Shaping a nanobody against a Streptomyces ANTAR domain protein

The target is an ANTAR domain-containing protein from Streptomyces, possibly just one domain of it. The binder is a 120-residue nanobody.

Target sequence: MQSPAPRSRFTELSTATVHPGLAEAEHSRLSHVLAARSTLRMAEGALMVLGPMPLDDAARCLVGLSRMLTMHAHVVAEHVLDLVQGKPVPAHVGDALQAVLSQYRT

Starting nanobody: QVQLVESGGGLVQAGGSLRLSCAASGFTISDYEAAWYRQAPGKQRELVAAIFVMNIALYADFVKGRFTISRGNAKNTVYLQMNSLSVEDTAVYYCATSDPDDESPDYDYWGQGTQVTVSS

Backbone model:
């Protein structure tokens, strides 16, 4: 006997919306936004350790790097996380990050 | 009445130097990230240098140590010292600022620009 879904009757993702396609689109958009914010927060934490620097300075660095590198802040954050994990990053991103960290003084 | 006014541009021979100034009024520029951009005819505007509120400076690769961005806080001004100028540096130079707490990738305020022309 195969039970198809042991908790299907209490799913948190069930919605009262009129259109399933709209509910799916709203969920996908919300999940994307939450993932981007989580990535930003983790990268801020990494910069706080690497400086070391206060949280406000870490957040400012991500936004400033976003403008300098012409990429969204969450993409910069992904590169910061790749760097601390030993994964390759674009050379110009690594160079900019190294310039920030080597100059940081409070 | 928030304003940024660039000055110090002009005609200079290759190998020469200029210092650009970005004077701010209506706000305290040292509380803001500031940047210099340039735009040559027929080209897209490009970042030259940026200075964060904590006074960390970043430079575009083409600068190659020739330019220095700095603050003159007593004068509410941001500077770009440009040395070893070449014909490729000929452009209109713009000053821009953004609130460091603004997460937008765009700068909030822009000046009118100052022309730099480098002759061979």
């Amino acid at each position: 006997m195969q039970s198809p879904a042991p908790r299907s009757r209490f799913t948190e993702l069930s919605t009262a919306t009129v259109h399933p396609g709209l509910a799916e689109a709203e969920h996908s958009r919300l999940s994307h936004v939450l993932a981007a914010r989580s990535t930003l927060r983790m990268a801020e934490g990494a910069l706080m350790v690497l400086g070391p620097m206060p949280l406000d300075d870490a957040a400012r660095c991500l936004v400033g790097l976003s403008r300098m590198l012409t990429m969204h802040a969450h993409v910069v954050a992904e590169h910061v996380l790749d760097l601390v994990q030993g994964k390759p990053v674009p050379a110009h991103v690594g160079d900019a990050l190294q310039a920030v960290l080597s100059q940081y003084r409070t | 009445q928030v304003q940024l006014v660039e000055s110090g541009g002009g005609l200079v021979q290759a190998g020469g130097s200029l210092r650009l100034s970005c004077a701010a009024s209506g706000f305290t520029i040292s509380d803001y990230e500031a940047a210099w951009y340039r735009q040559a005819p027929g080209k897209q505007r490009e970042l030259v240098a940026a200075i964060f509120v904590m006074n960390i400076a970043l430079y575009a690769d083409f600068v190659k140590g020739r330019f220095t961005i700095s603050r003159g806080n007593a004068k509410n001004t941001v500077y770009l010292q440009m040395n070893s100028l070449s014909v490729e540096d000929t452009a209109v130079y713009y000053c821009a600022t953004s609130d460091p707490d603004d997460e937008s990738p765009d700068y909030d305020y822009w000046g009118q620009g100052t022309q730099v022309t480098v002759s061979s």

Residues are numbered sequentially along each chain, not by an antibody scheme. The site on the target consists mainly of a helical stretch from D57 to M68, a loop from T70 to H72, and another helical stretch from D95 to Y104. All structures and effects on binding here are computed by a model, not measured. Each mutant is compared with the working design, the best version so far.

Q: The binder's E33, in CDR1, forms a salt bridge with target R67. What does E33G do?

A: Predicted binding is weaker, and the model cannot place the mutant reliably. Glycine removes the negative side chain that paired with the arginine, which is the likely cost. E33 stays.

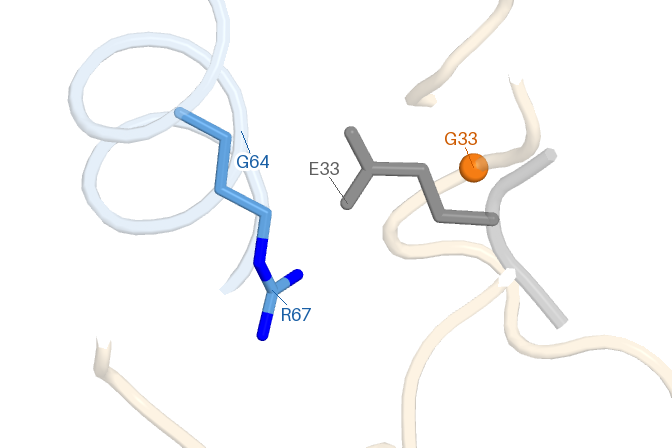
E33G beside target G64 and R67, with the old side chain gray, the new residue orange and the target's residues blue. Only one of the repeated predictions is pictured each time, with dashes for its possible hydrogen bonds; only those that persist from model to model count as bonds in the text.

Q: In the binder's CDR3, P100 rests against target R60. How does P100Q fare?

A: It ranks about the same. Q100 makes a backbone hydrogen bond to R67, binder D102 gains a salt bridge to that arginine, and binder F52 and V53 reach target V100 and R60, respectively. These contacts bring no net advantage, so proline remains.

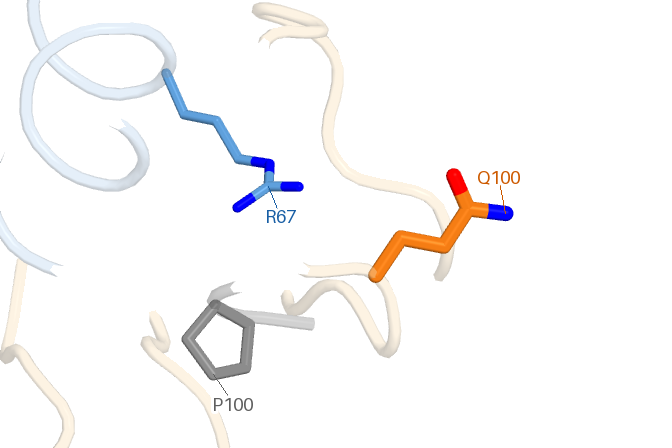
P100Q with target R67, the old binder laid onto the new pose.

Q: Binder D102, also in CDR3, has a backbone hydrogen bond to target R67. What follows from lengthening it with D102E?

A: The swap is predicted to be harmless but is not adopted. Glutamate preserves both the bond and the negative charge, which probably makes it an adequate substitute.

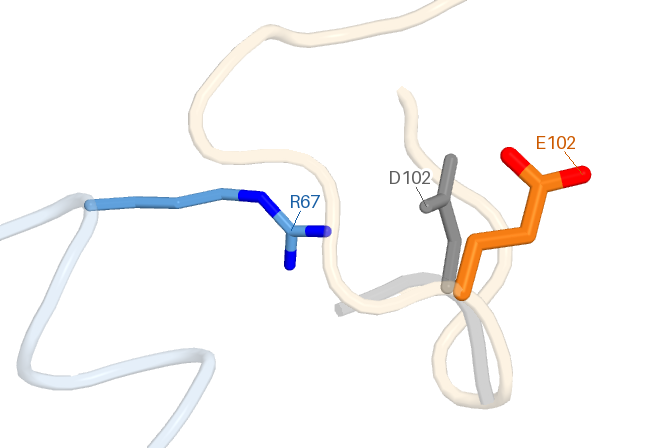
D102E with target R67.

Q: The binder's P105, in CDR3, only grazes target S66 and R67. What happens with P105L?

A: Predicted binding is stronger. L105 settles against S66, while binder M54 gains contact with target C61 and binder D99 adds a backbone hydrogen bond to R67. Leucine's longer reach and freer backbone may let the loop fit more closely. The swap joins the working design.

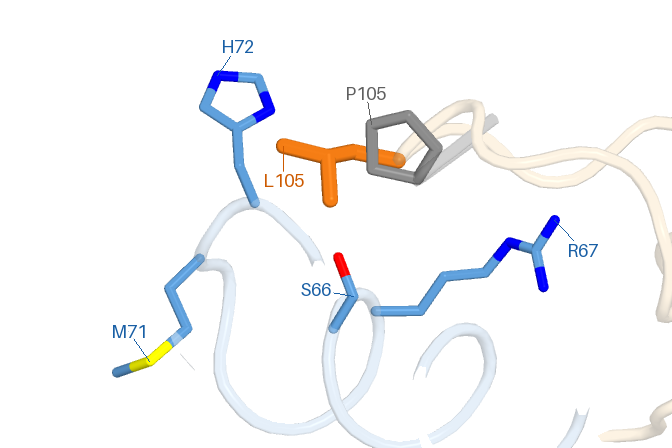
P105L with target S66, R67, M71 and H72.

Q: In CDR2, binder A57 makes a backbone hydrogen bond to target Q103. How does A57T compare?

A: It ranks better and is carried forward. Threonine keeps that bond and adds another to Q103. Its hydroxyl suits the glutamine's polar amide, a plausible source of the gain.

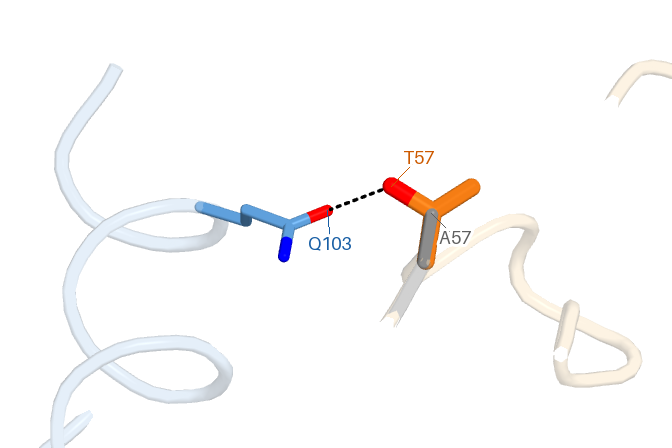
A57T with target Q103.

Q: Binder D102 still has its backbone hydrogen bond to target R67. What about D102K?

A: By the model, this mutant is far less likely to bind, and no dependable pose emerges. Since glutamate is tolerated here, the likely problem is a positive charge near the positive arginine. D102 stays.

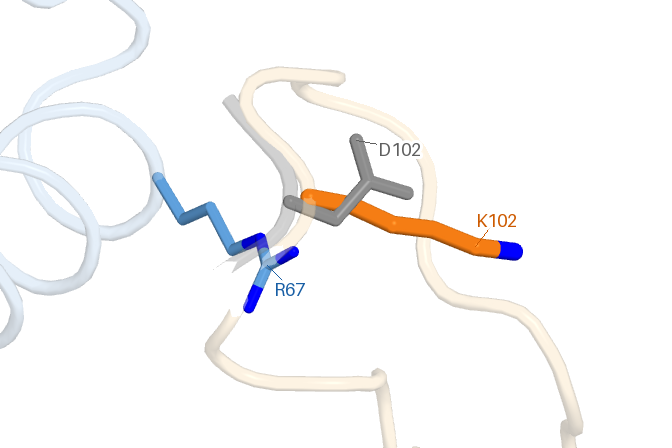
D102K with target R67.

Q: Binder L105 now lies against target S66 and H72. What does the reversal L105P do?

A: It ranks worse. Proline only brushes S66 and R67, and binder D106 loses a backbone hydrogen bond to R67. Leucine appears to help seat CDR3 in this version, and it is retained.

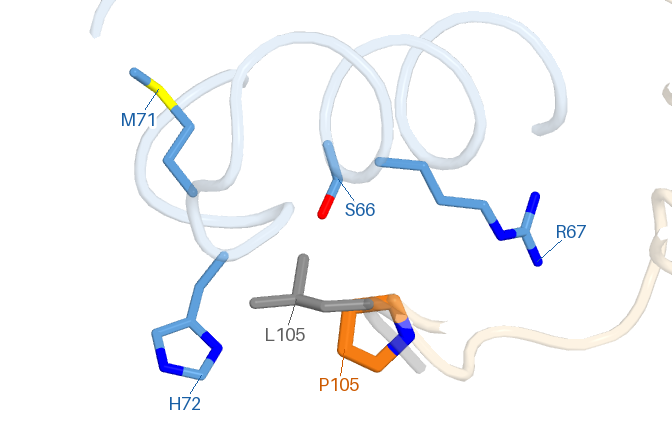
L105P with target S66, R67, M71 and H72.

Q: The binder's S98, in CDR3, touches target R67 and hydrogen bonds to it. How does S98K fare?

A: The swap is expected to hurt badly, and the model finds no convincing arrangement for the complex. A long, positive side chain probably crowds or repels R67. The working design is unchanged.

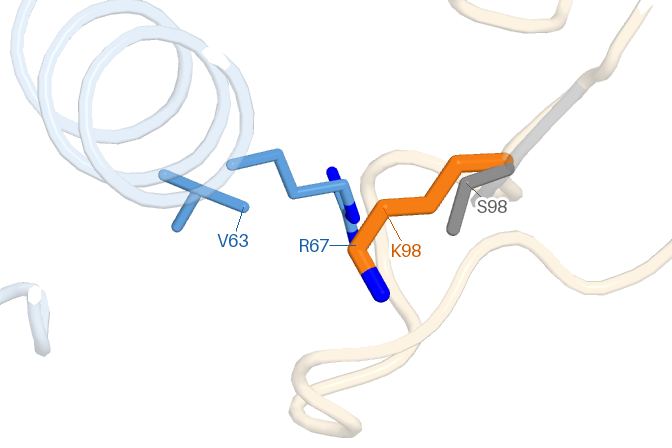
S98K laid onto the earlier design's pose, with target V63 and R67.

Q: Starting from the same serine and its hydrogen bond to target R67, what does S98G do?

A: Predicted binding is stronger, although glycine hardly meets R67. The contacts do not explain the gain, though extra room or backbone flexibility might. G98 enters the working design.

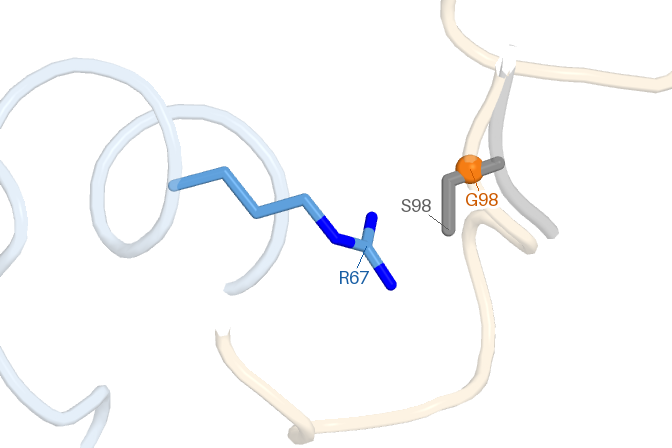
S98G with target R67.

Q: Binder T57 now holds target Q103 through a backbone hydrogen bond alone. What is the effect of T57A?

A: The ranking hardly moves. Alanine makes the same backbone bond, and with threonine's additional bond already absent, there may be little to lose. The working design keeps T57.

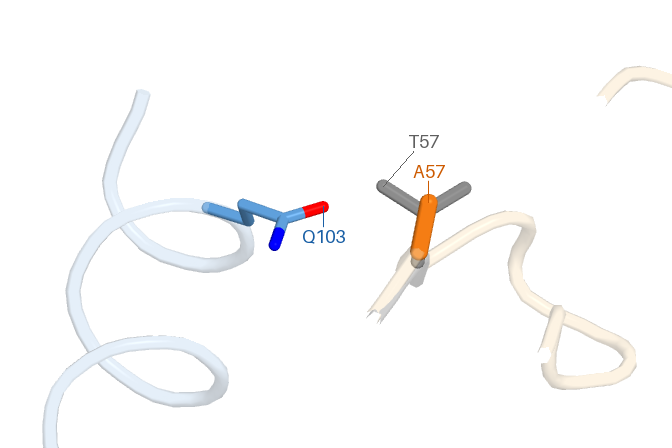
T57A with target Q103.

Q: With G98 in place, binder L105 contacts target S66, M71 and H72. How does L105P compare here?

A: This time it is predicted to be harmless. Proline keeps only the H72 contact, which suggests that leucine's value depends on the rest of CDR3. L105 stays.

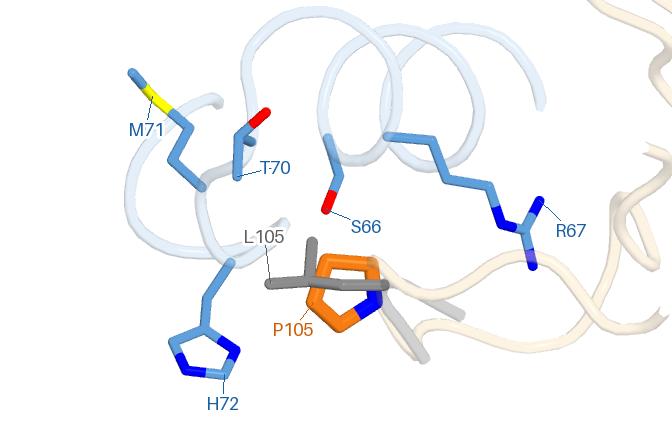
L105P with target S66, R67, T70, M71 and H72.

Q: Binder E33 still forms its salt bridge with target R67. What happens when E33D shortens the side chain?

A: The mutant is more likely to bind, by the model, and becomes the working design. Aspartate keeps the salt bridge, so the type of contact cannot explain the difference. A shorter, less flexible acid may hold its charge at a more suitable distance.

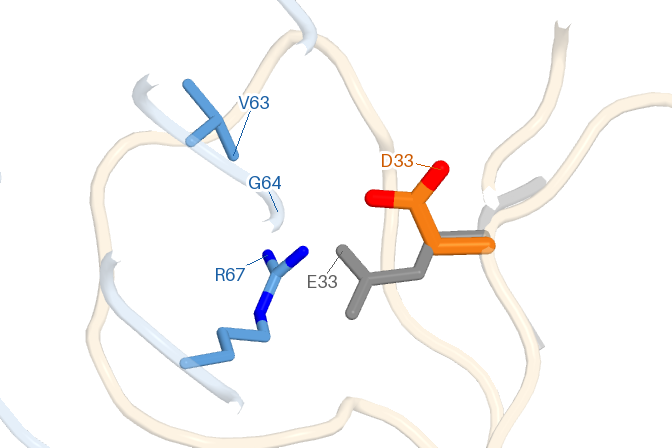
E33D with target V63, G64 and R67.

Q: In the design carrying D33, binder L105 again rests on target S66, M71 and H72. What does L105P do now?

A: Predicted binding is essentially unchanged. Proline again contacts H72, so the contacts with S66 and M71 seem dispensable in this setting. Leucine is kept.

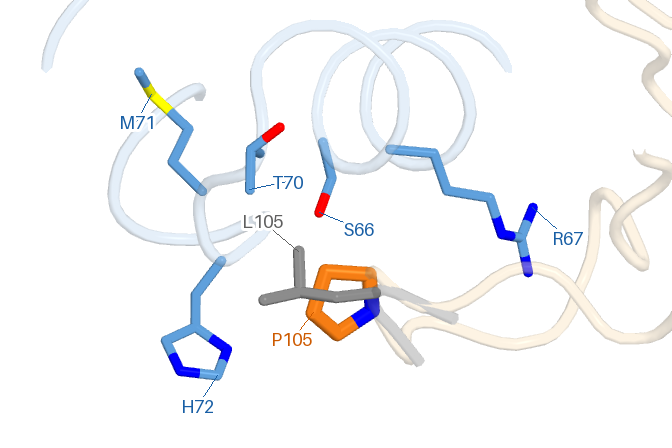
L105P beside target S66, R67, T70, M71 and H72.

Q: What if L105Y puts an aromatic ring where that leucine meets target S66, M71 and H72?

A: It ranks about level. Tyrosine touches those residues plus target R67 and T70, but binder D102 and S104 lose their backbone hydrogen bonds to R67. The gains and losses may cancel, and the swap is not adopted.

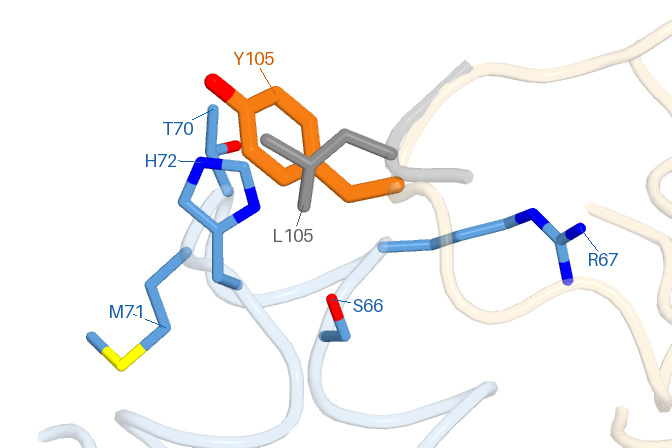
L105Y with target S66, R67, T70, M71 and H72.

Q: Binder E103, in CDR3, makes only glancing contact with target L40 and V63. How does E103L fare?

A: It is expected neither to help nor to hurt. Leucine skims the same residues and target A73, probably too lightly to profit from their nonpolar surfaces. E103 remains.

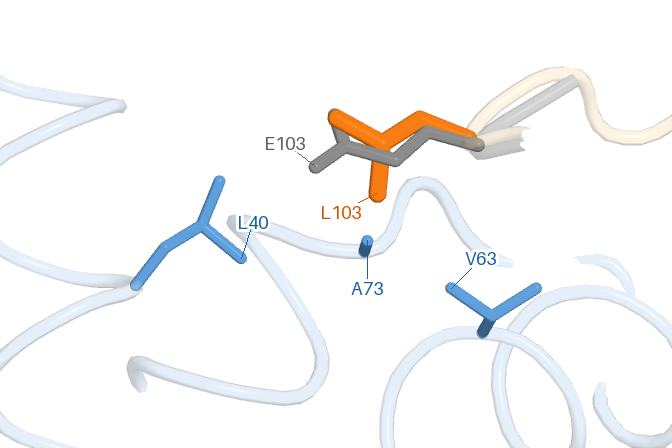
E103L with target L40, V63 and A73.

Q: Binder G98 scarcely reaches target R67. What does G98S do alongside D33?

A: The mutant ranks about the same. Serine again touches and hydrogen bonds to R67, binder T57 gains a hydrogen bond to target Q103, and binder E103 forms a salt bridge with target R37. However, binder D33 loses its salt bridge to R67, and L105 loses contact with target M71. This looks like an even trade, and G98 stays.

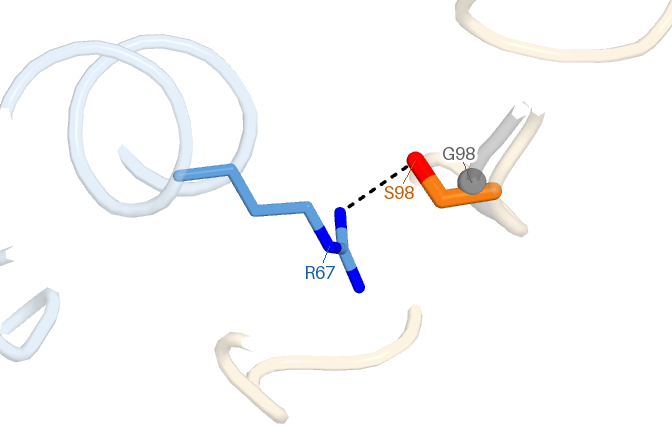
G98S with target R67.

The best design overall carries E33D, A57T, S98G and P105L. It ranks far better than the start, and the model is confident in its interface.

Final nanobody: QVQLVESGGGLVQAGGSLRLSCAASGFTISDYDAAWYRQAPGKQRELVAAIFVMNITLYADFVKGRFTISRGNAKNTVYLQMNSLSVEDTAVYYCATGDPDDESLDYDYWGQGTQVTVSS

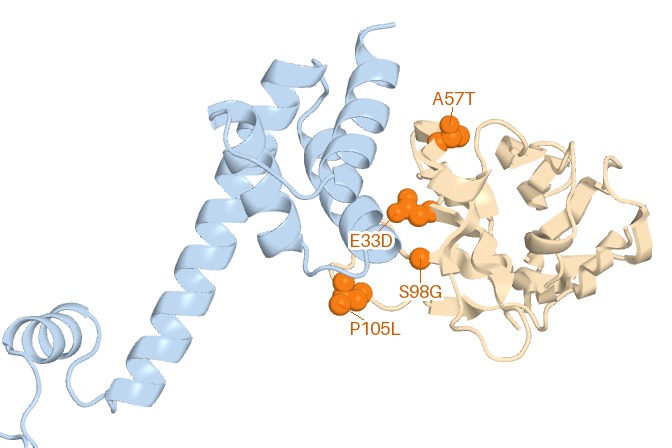
The whole final complex, with the target pale blue, the binder pale orange and side chains that differ from the start as orange spheres.

The predictions favor a binder that surrounds target R67. Binder D33 supplies a salt bridge, Y107 lies against the arginine, and D99, D102, S104 and D106 make backbone hydrogen bonds to it. Position 33 does best with an acid, preferably aspartate, while either acid serves at 102. Position 98 favors a small residue, with glycine ahead of serine alongside E33 and level with it alongside D33. Nearby, binder D101 pairs with target R60.

The other side of the modelled interface is largely nonpolar. Binder F52 and M54 cover the target helix around C61, L47 and L58 meet target M68, and I56 and L58 reach the helix around target V100, though no swap tests these positions. Threonine at binder position 57 and leucine at 105 are each predicted to help when introduced, but both become optional once G98 is present.

Above all, the predictions argue against lysine at binder positions 98 and 102, close to target R67, and against replacing the acid at 33 with glycine. They also give no reason to add contacts for their own sake, especially at the expense of bonds to that arginine.